# Mutational analysis of a nanobody designed against a Lactobacillaceae reductase

The nanobody covered a surface of the Lactobacillaceae reductase formed by two proline-containing loops and neighbouring helices, where hydrophobic side chains lay among charged ones. All structures and binding effects described here were computational predictions, and none was measured experimentally.

Target sequence: MLFKYKDDYQKIVYDLLSLVPNMDKMDRITDEIDWYQDDDSRNFYLWKDQNDNWSGLLGVEDKEQNLLIRRLILVPEMFTLPNCFKMLDELEKIDLGKKIVGSLETAKVCEEWEQAQNE

Starting nanobody sequence: QVQLVETGGGLVQPGGSLKLSCAASGSDIDDYVMGWYRQAPGKQRELVATMRGDFPTNSEDSVKGRFTISRDNAKNTVYLQMNSLKPEDTAVYYCNAIDYYNPSDQYWGQGTQVTVSS

This is the structural model for those sequences.
Amino acid sequence: MLFKYKDDYQKIVYDLLSLVPNMDKMDRITDEIDWYQDDDSRNFYLWKDQNDNWSGLLGVEDKEQNLLIRRLILVPEMFTLPNCFKMLDELEKIDLGKKIVGSLETAKVCEEWEQAQNE
Amino acid sequence: QVQLVETGGGLVQPGGSLKLSCAASGSDIDDYVMGWYRQAPGKQRELVATMRGDFPTNSEDSVKGRFTISRDNAKNTVYLQMNSLKPEDTAVYYCNAIDYYNPSDQYWGQGTQVTVSS
């Protein structure tokens, strides 16, 4: 289940961003959080798993016709393709007007997700 | 593409300890979500422990406090330290790597047998 970022969640977002390869330096994570806060088109969504734990993070940029997935992050124990698909399915339900597209880092997951929907 | 080889399994008495190793080659383990799984006879393969970077490691409830996953990046190797072993820990233990950027790409070792018996 997806939840839009609130200031109370800053520590959770920090911890989840540390999962990105080479992102564990404090300045890079803080810089990314600030970058999302500087523009209303960029939003974080937190994901709760079936056990009610904060287990995922989507970084999304709202473009004119597309919703660009900049970050798709799951904690190690939940890091599966089906769970990635659940996060994208839930995002699609929240923002039914725009096509979800991947960034360079999320392109393969988004392509796999799109193919699975067309079957 | 990464290749994984587990070592360190064997026969041990209840209460004993073992340290499993998973040597990776072909790719840097820093690009993967690394995990240990186990499969007991007649049961499904189950997650034991996982790790990614410096994010806190997670262990299955049945092994929590007894098993610790760790890594040595210089050796491109992941470990499972197993303490206070019980007969119910008897299983084949598998190392797993999931590509961080392409989670449909998963890699498994051949497994190492751990037997805990009096």

Residues were numbered sequentially along each chain, without an antibody scheme. Each mutant was built on, and compared with, the current lead, initially the starting nanobody.

## 1. Mutant Y100I

Tyr100, in the binder's CDR3, rested against target Leu19, Val20, Pro21 and Phe79. In the prediction, Y100I seemed highly unfavorable to binding. No reliable complex emerged, suggesting that isoleucine could not replace a broad ring spanning both target loops.

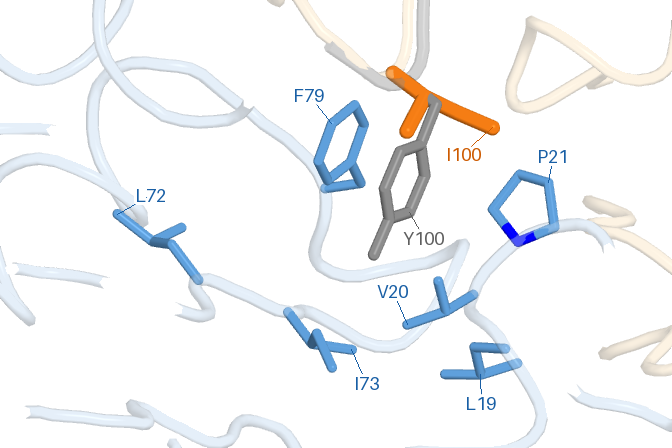
Y100I with target Leu19, Val20, Pro21 and Phe79, showing the old side chain in gray, the new in orange and target residues in blue. In every panel, a dashed line is a polar contact in that particular model; only those that persist from model to model count as bonds in the text.

## 2. Mutant S104Y

The binder was changed by S104Y, at a CDR3 serine that grazed target Leu81 and Glu112. What followed was severe impairment of predicted binding. The nanobody could not be placed with confidence, perhaps because this site needed a small polar side chain.

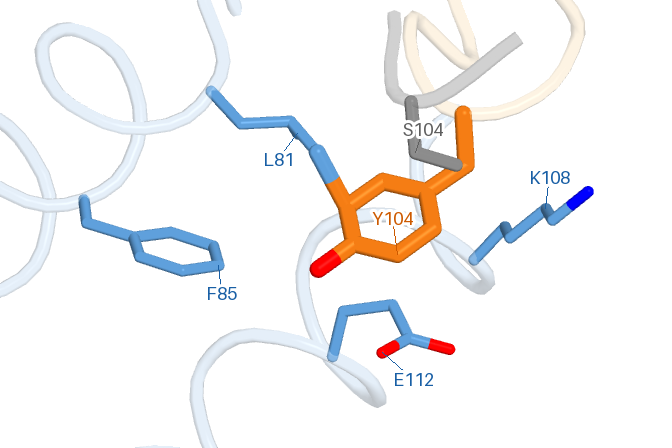
S104Y with target Leu81, Phe85, Lys108 and Glu112.

## 3. Mutant V33L

Val33 in CDR1 sat against target Pro76 and Phe79. The V33L mutant was expected to bind far less tightly than the current lead. Its bound position was uncertain. Leucine preserved hydrophobicity, but its extra length probably crowded an already snug contact.

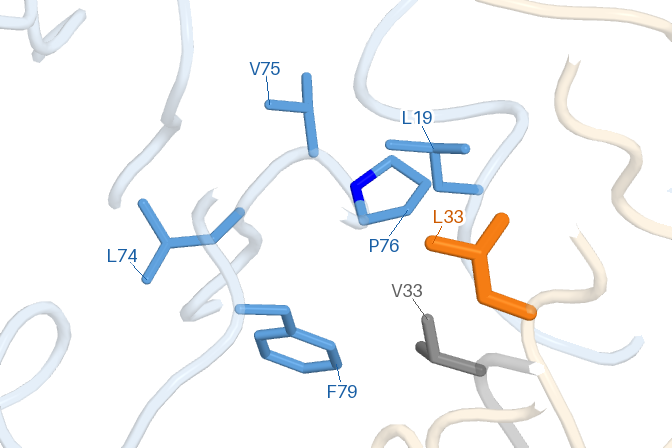
V33L with target Val75, Pro76 and Phe79.

## 4. Mutant Y101R/P103A

In CDR3, Tyr101 touched target Pro21 and Glu105, while Pro103 met target Phe79, Leu81 and Val109. The computed binding outlook for Y101R with P103A was strongly negative. No convincing arrangement was found. Losing either ring could have cost hydrophobic contact, but the effects were inseparable.

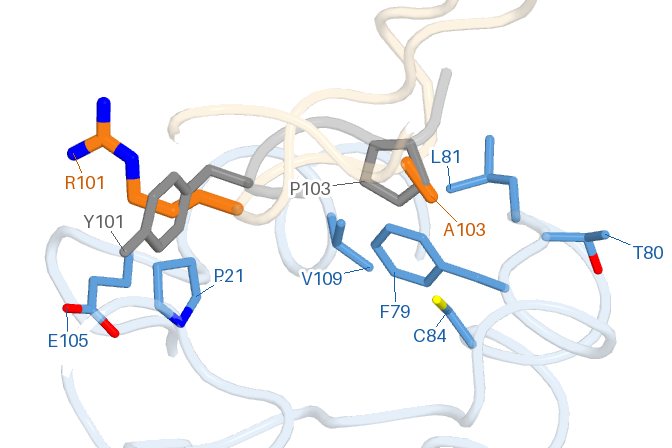
Y101R and P103A with target Pro21, Phe79, Leu81, Glu105 and Val109.

## 5. Mutant Y101R/S104R

Y101R replaced the tyrosine against target Pro21 and Glu105, and S104R the serine beside target Leu81 and Glu112. When both entered the current lead, predicted binding declined sharply. No dependable complex formed. Any attraction to the glutamates apparently failed to compensate, although neither arginine could be blamed individually.

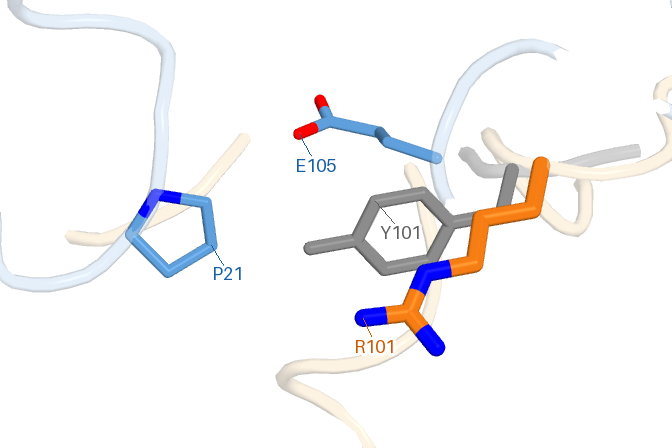
Y101R with target Pro21 and Glu105.

## 6. Mutant R52T/Y100S

Arg52 in CDR2 hydrogen-bonded to the backbone of target Leu19 and lay against that residue, Pro21 and Pro76. Binder Tyr100 covered target Leu19 through Pro21, and Phe79. The predicted effect of R52T with Y100S was much weaker binding. Placement became unreliable, plausibly because one or both shorter side chains no longer reached across the loops.

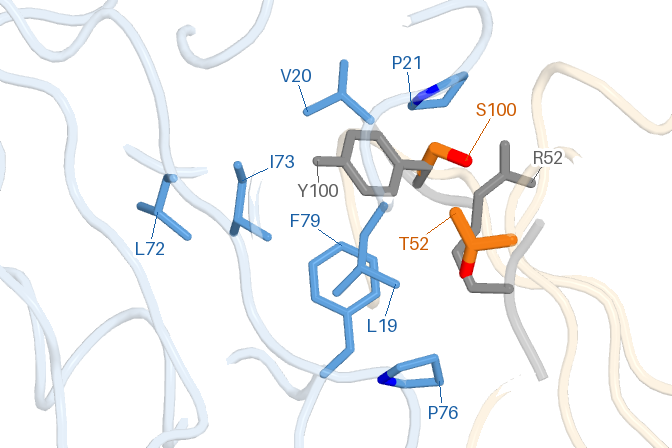
R52T and Y100S with target Leu19, Pro21, Pro76 and Phe79.

## 7. Mutant S104A

S104A removed only the hydroxyl of binder Ser104, which lightly touched target Leu81 and Glu112. Modelled in the current lead, it seemed unfavorable to binding. The complex was again uncertain, though the penalty was smaller than with tyrosine. Smallness alone appeared insufficient, implying a polar role for the hydroxyl.

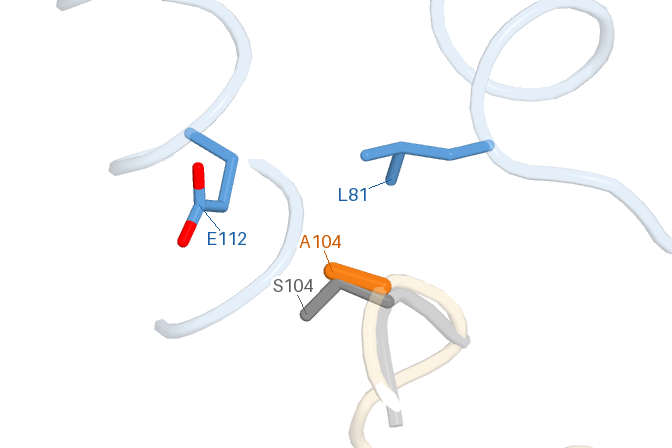
S104A with target Leu81 and Glu112.

## 8. Mutant F55Y

F55Y added a hydroxyl to the CDR2 ring that contacted target Asp15, Leu19, Val75 and Pro76. What followed was enhanced predicted binding, and this mutant became the current lead.

Tyr55 kept those contacts except Asp15, while binder Tyr100 lost its contact with target Leu19. These losses did not explain the gain. Possibly a polar tip suited the surroundings while the ring preserved hydrophobic packing.

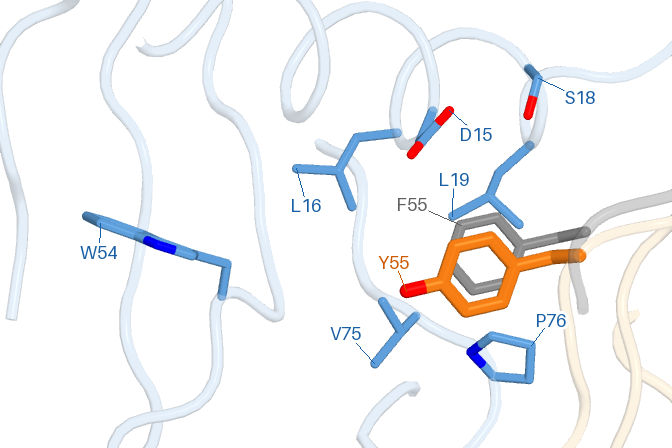
F55Y with target Asp15, Leu19, Val75 and Pro76.

## 9. Mutant D31E

Asp31 in CDR1 only brushed target Pro21. The D31E mutant was expected to bind about as well as the current lead, and was not retained. Glu31 found no consistent partner, although binder Tyr100 regained contact with target Leu19. The longer acid probably remained in solvent.

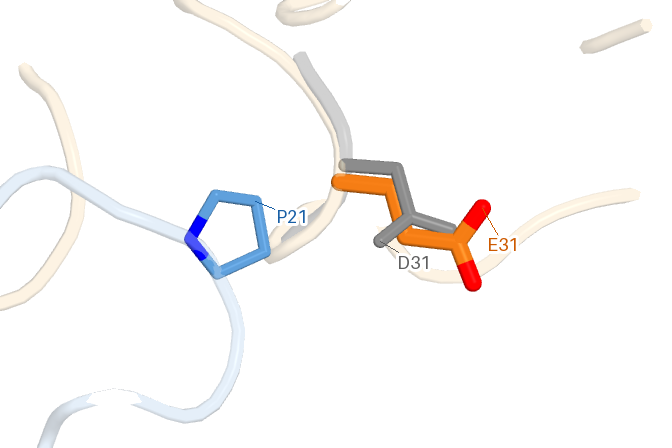
D31E with target Pro21.

## 10. Mutant Y55S/P103T

Binder Tyr55 lay on target Leu19, Val75 and Pro76, and binder Pro103 on target Phe79, Leu81 and Val109. For Y55S with P103T, the predicted outlook was very poor. No trustworthy binding mode remained. Small polar residues presumably suited one or both hydrophobic patches badly.

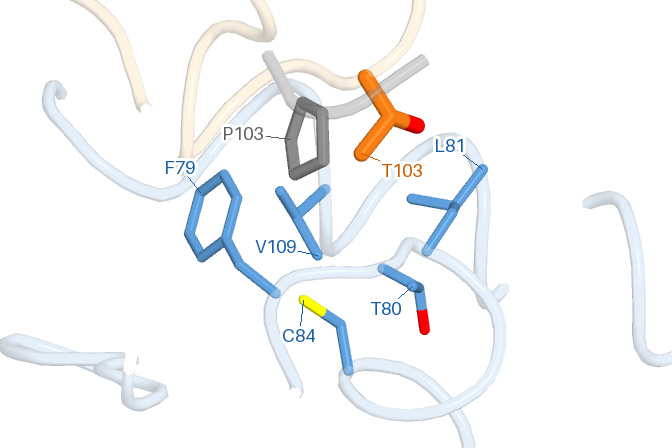
P103T, laid onto the earlier design's pose, with target Phe79, Leu81 and Val109.

## 11. Mutant T57V

Thr57 in CDR2 had no persistent contact with the target. When T57V was introduced, computed binding improved, and the mutation joined F55Y in the current lead.

Val57 and binder Thr50 both now met target Glu77, and binder Asp54 no longer lay close to target Asp24. Exchanging a hydroxyl for a methyl may have favored packing against the glutamate's carbon chain, with a small shift easing repulsion between the aspartates.

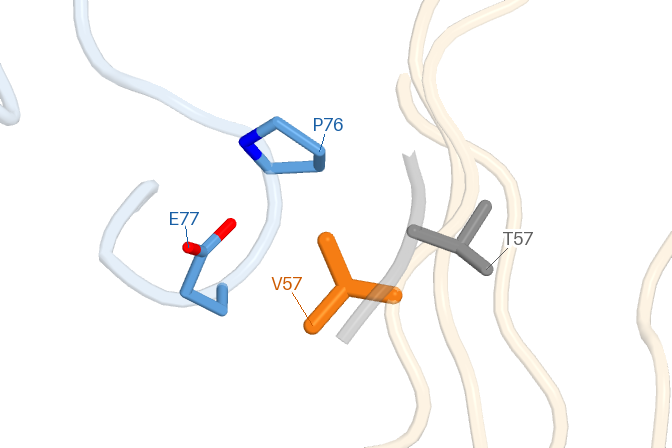
T57V with target Pro76 and Glu77.

## 12. Mutant P103V

P103V replaced the CDR3 proline nestled among target Phe79, Leu81 and Val109. Its predicted effect was weaker binding, so it was not kept. Val103 retained Phe79 and Leu81 but exchanged Val109 for target Thr80. Because valine is also hydrophobic, proline's shape or backbone constraint probably mattered.

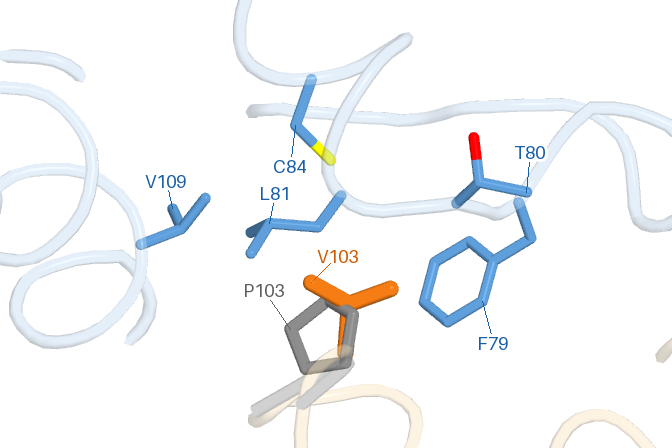
P103V with target Phe79, Thr80, Leu81 and Val109.

## 13. Mutant D31F

D31F put an aromatic ring where binder Asp31 skimmed target Pro21. In the model it seemed inconsequential for binding, and the current lead stood. Phe31 did settle against Pro21, but that added contact apparently brought little net benefit.

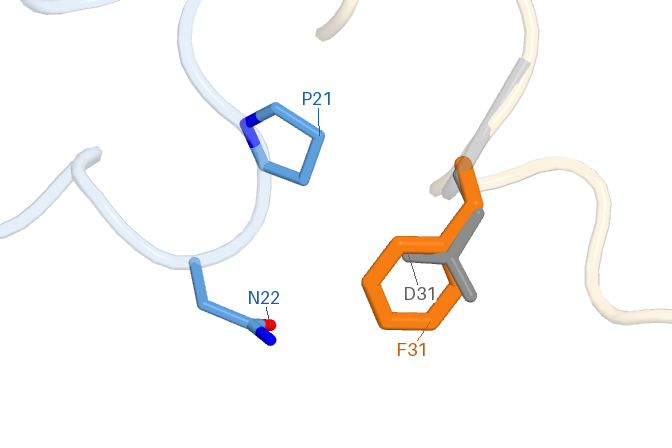
D31F with target Pro21 and Asn22.

## 14. Mutant Y55V/S104N

The binder was changed by Y55V, at the ring covering target Leu19, Val75 and Pro76, and S104N, at the serine bordering target Leu81 and Glu112. A large impairment of predicted binding followed. No well-defined complex resulted. Lost aromatic surface, an ill-fitting asparagine, or both could have been responsible.

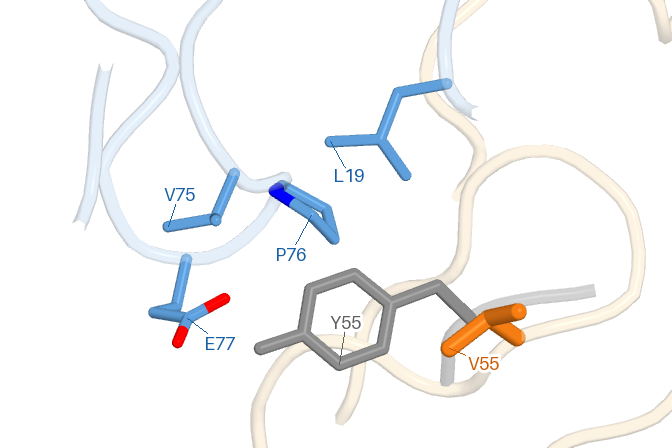
Y55V, laid onto the earlier design's pose, with target Leu19, Val75, Pro76 and Glu77.

## 15. Mutant D30G

Asp30 in CDR1 made glancing contact with target Pro21 and Asn22. The D30G mutant was expected to bind much less tightly than the current lead. Gly30 still grazed Pro21, and so small a contact change did not account for the loss. Glycine may have loosened the loop.

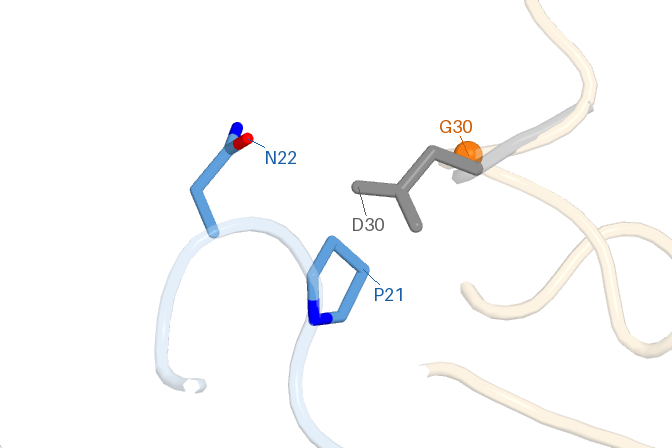
D30G with target Pro21 and Asn22.

## 16. Mutant D31F/P56A

Binder Asp31 scarcely reached target Pro21, and Pro56 in CDR2 had no lasting target contact. The computed outlook for D31F with P56A was strongly positive, and both were carried forward.

Phe31 lay against Pro21, Ala56 still lacked a regular partner, and binder Tyr55 gained contact with target Glu77. Removing the proline may have let CDR2 settle more favorably. Since D31F alone had been neutral, P56A appeared necessary for the gain, but whether it sufficed was untested.

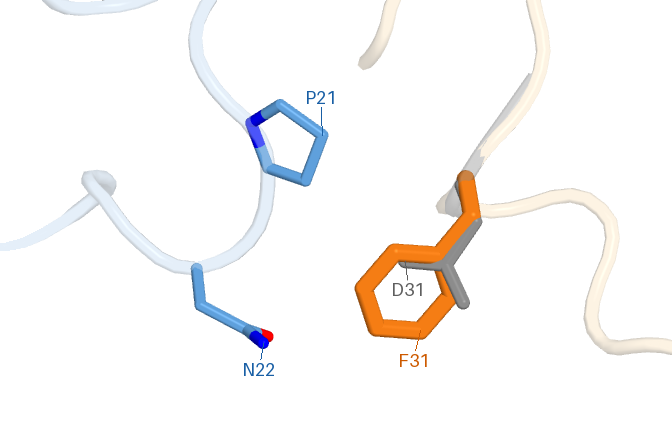
D31F with target Pro21 and Asn22.

## The final design and the preferences of the target

The best design carried D31F, F55Y, P56A and T57V. It had a confidently modelled interface and was predicted to bind far better than the starting nanobody.

Final sequence: QVQLVETGGGLVQPGGSLKLSCAASGSDIDFYVMGWYRQAPGKQRELVATMRGDYAVNSEDSVKGRFTISRDNAKNTVYLQMNSLKPEDTAVYYCNAIDYYNPSDQYWGQGTQVTVSS

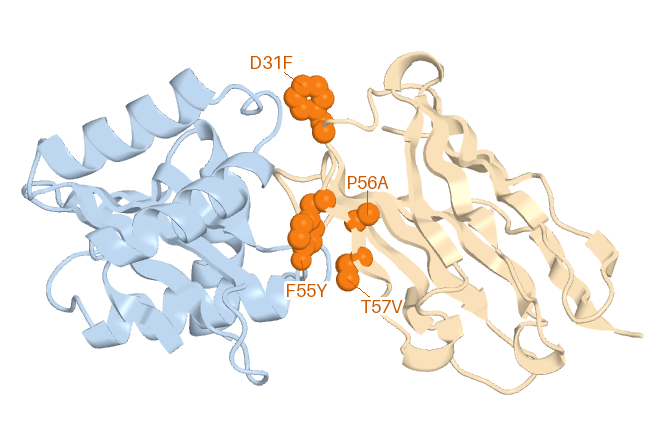
The final complex, with the target in pale blue, the binder in pale orange and the mutated side chains as orange spheres.

The predictions favored a closely fitted hydrophobic centre, with binder Val33, Ile98, Tyr100 and Pro103 gathered around target Phe79, and binder Phe31, Tyr100 and Tyr101 around target Pro21. Binder Arg52 supplied a hydrogen bond to the target's Leu19 backbone. At the helical edge, binder Asn102 met target Lys108, and Ser104 hydrogen-bonded to target Glu112 in the final model, consistent with a preference for serine there.

In CDR2, the predictions favored tyrosine at position 55, covering target Leu19, Val75 and Pro76 and ultimately hydrogen-bonding to Glu77. They also favored valine at 57 against that glutamate, and alanine at 56 when paired with Phe31.

They disfavored lengthening binder Val33, removing the ring of Tyr100, replacing Pro103 or Ser104, and placing glycine at 30. Replacements of binder Arg52 and Tyr101, and non-aromatic residues at 55, also fared badly, though only in double mutants. Overall, predicted binding was best served by preserving CDR3 and refining CDR2 near target Glu77.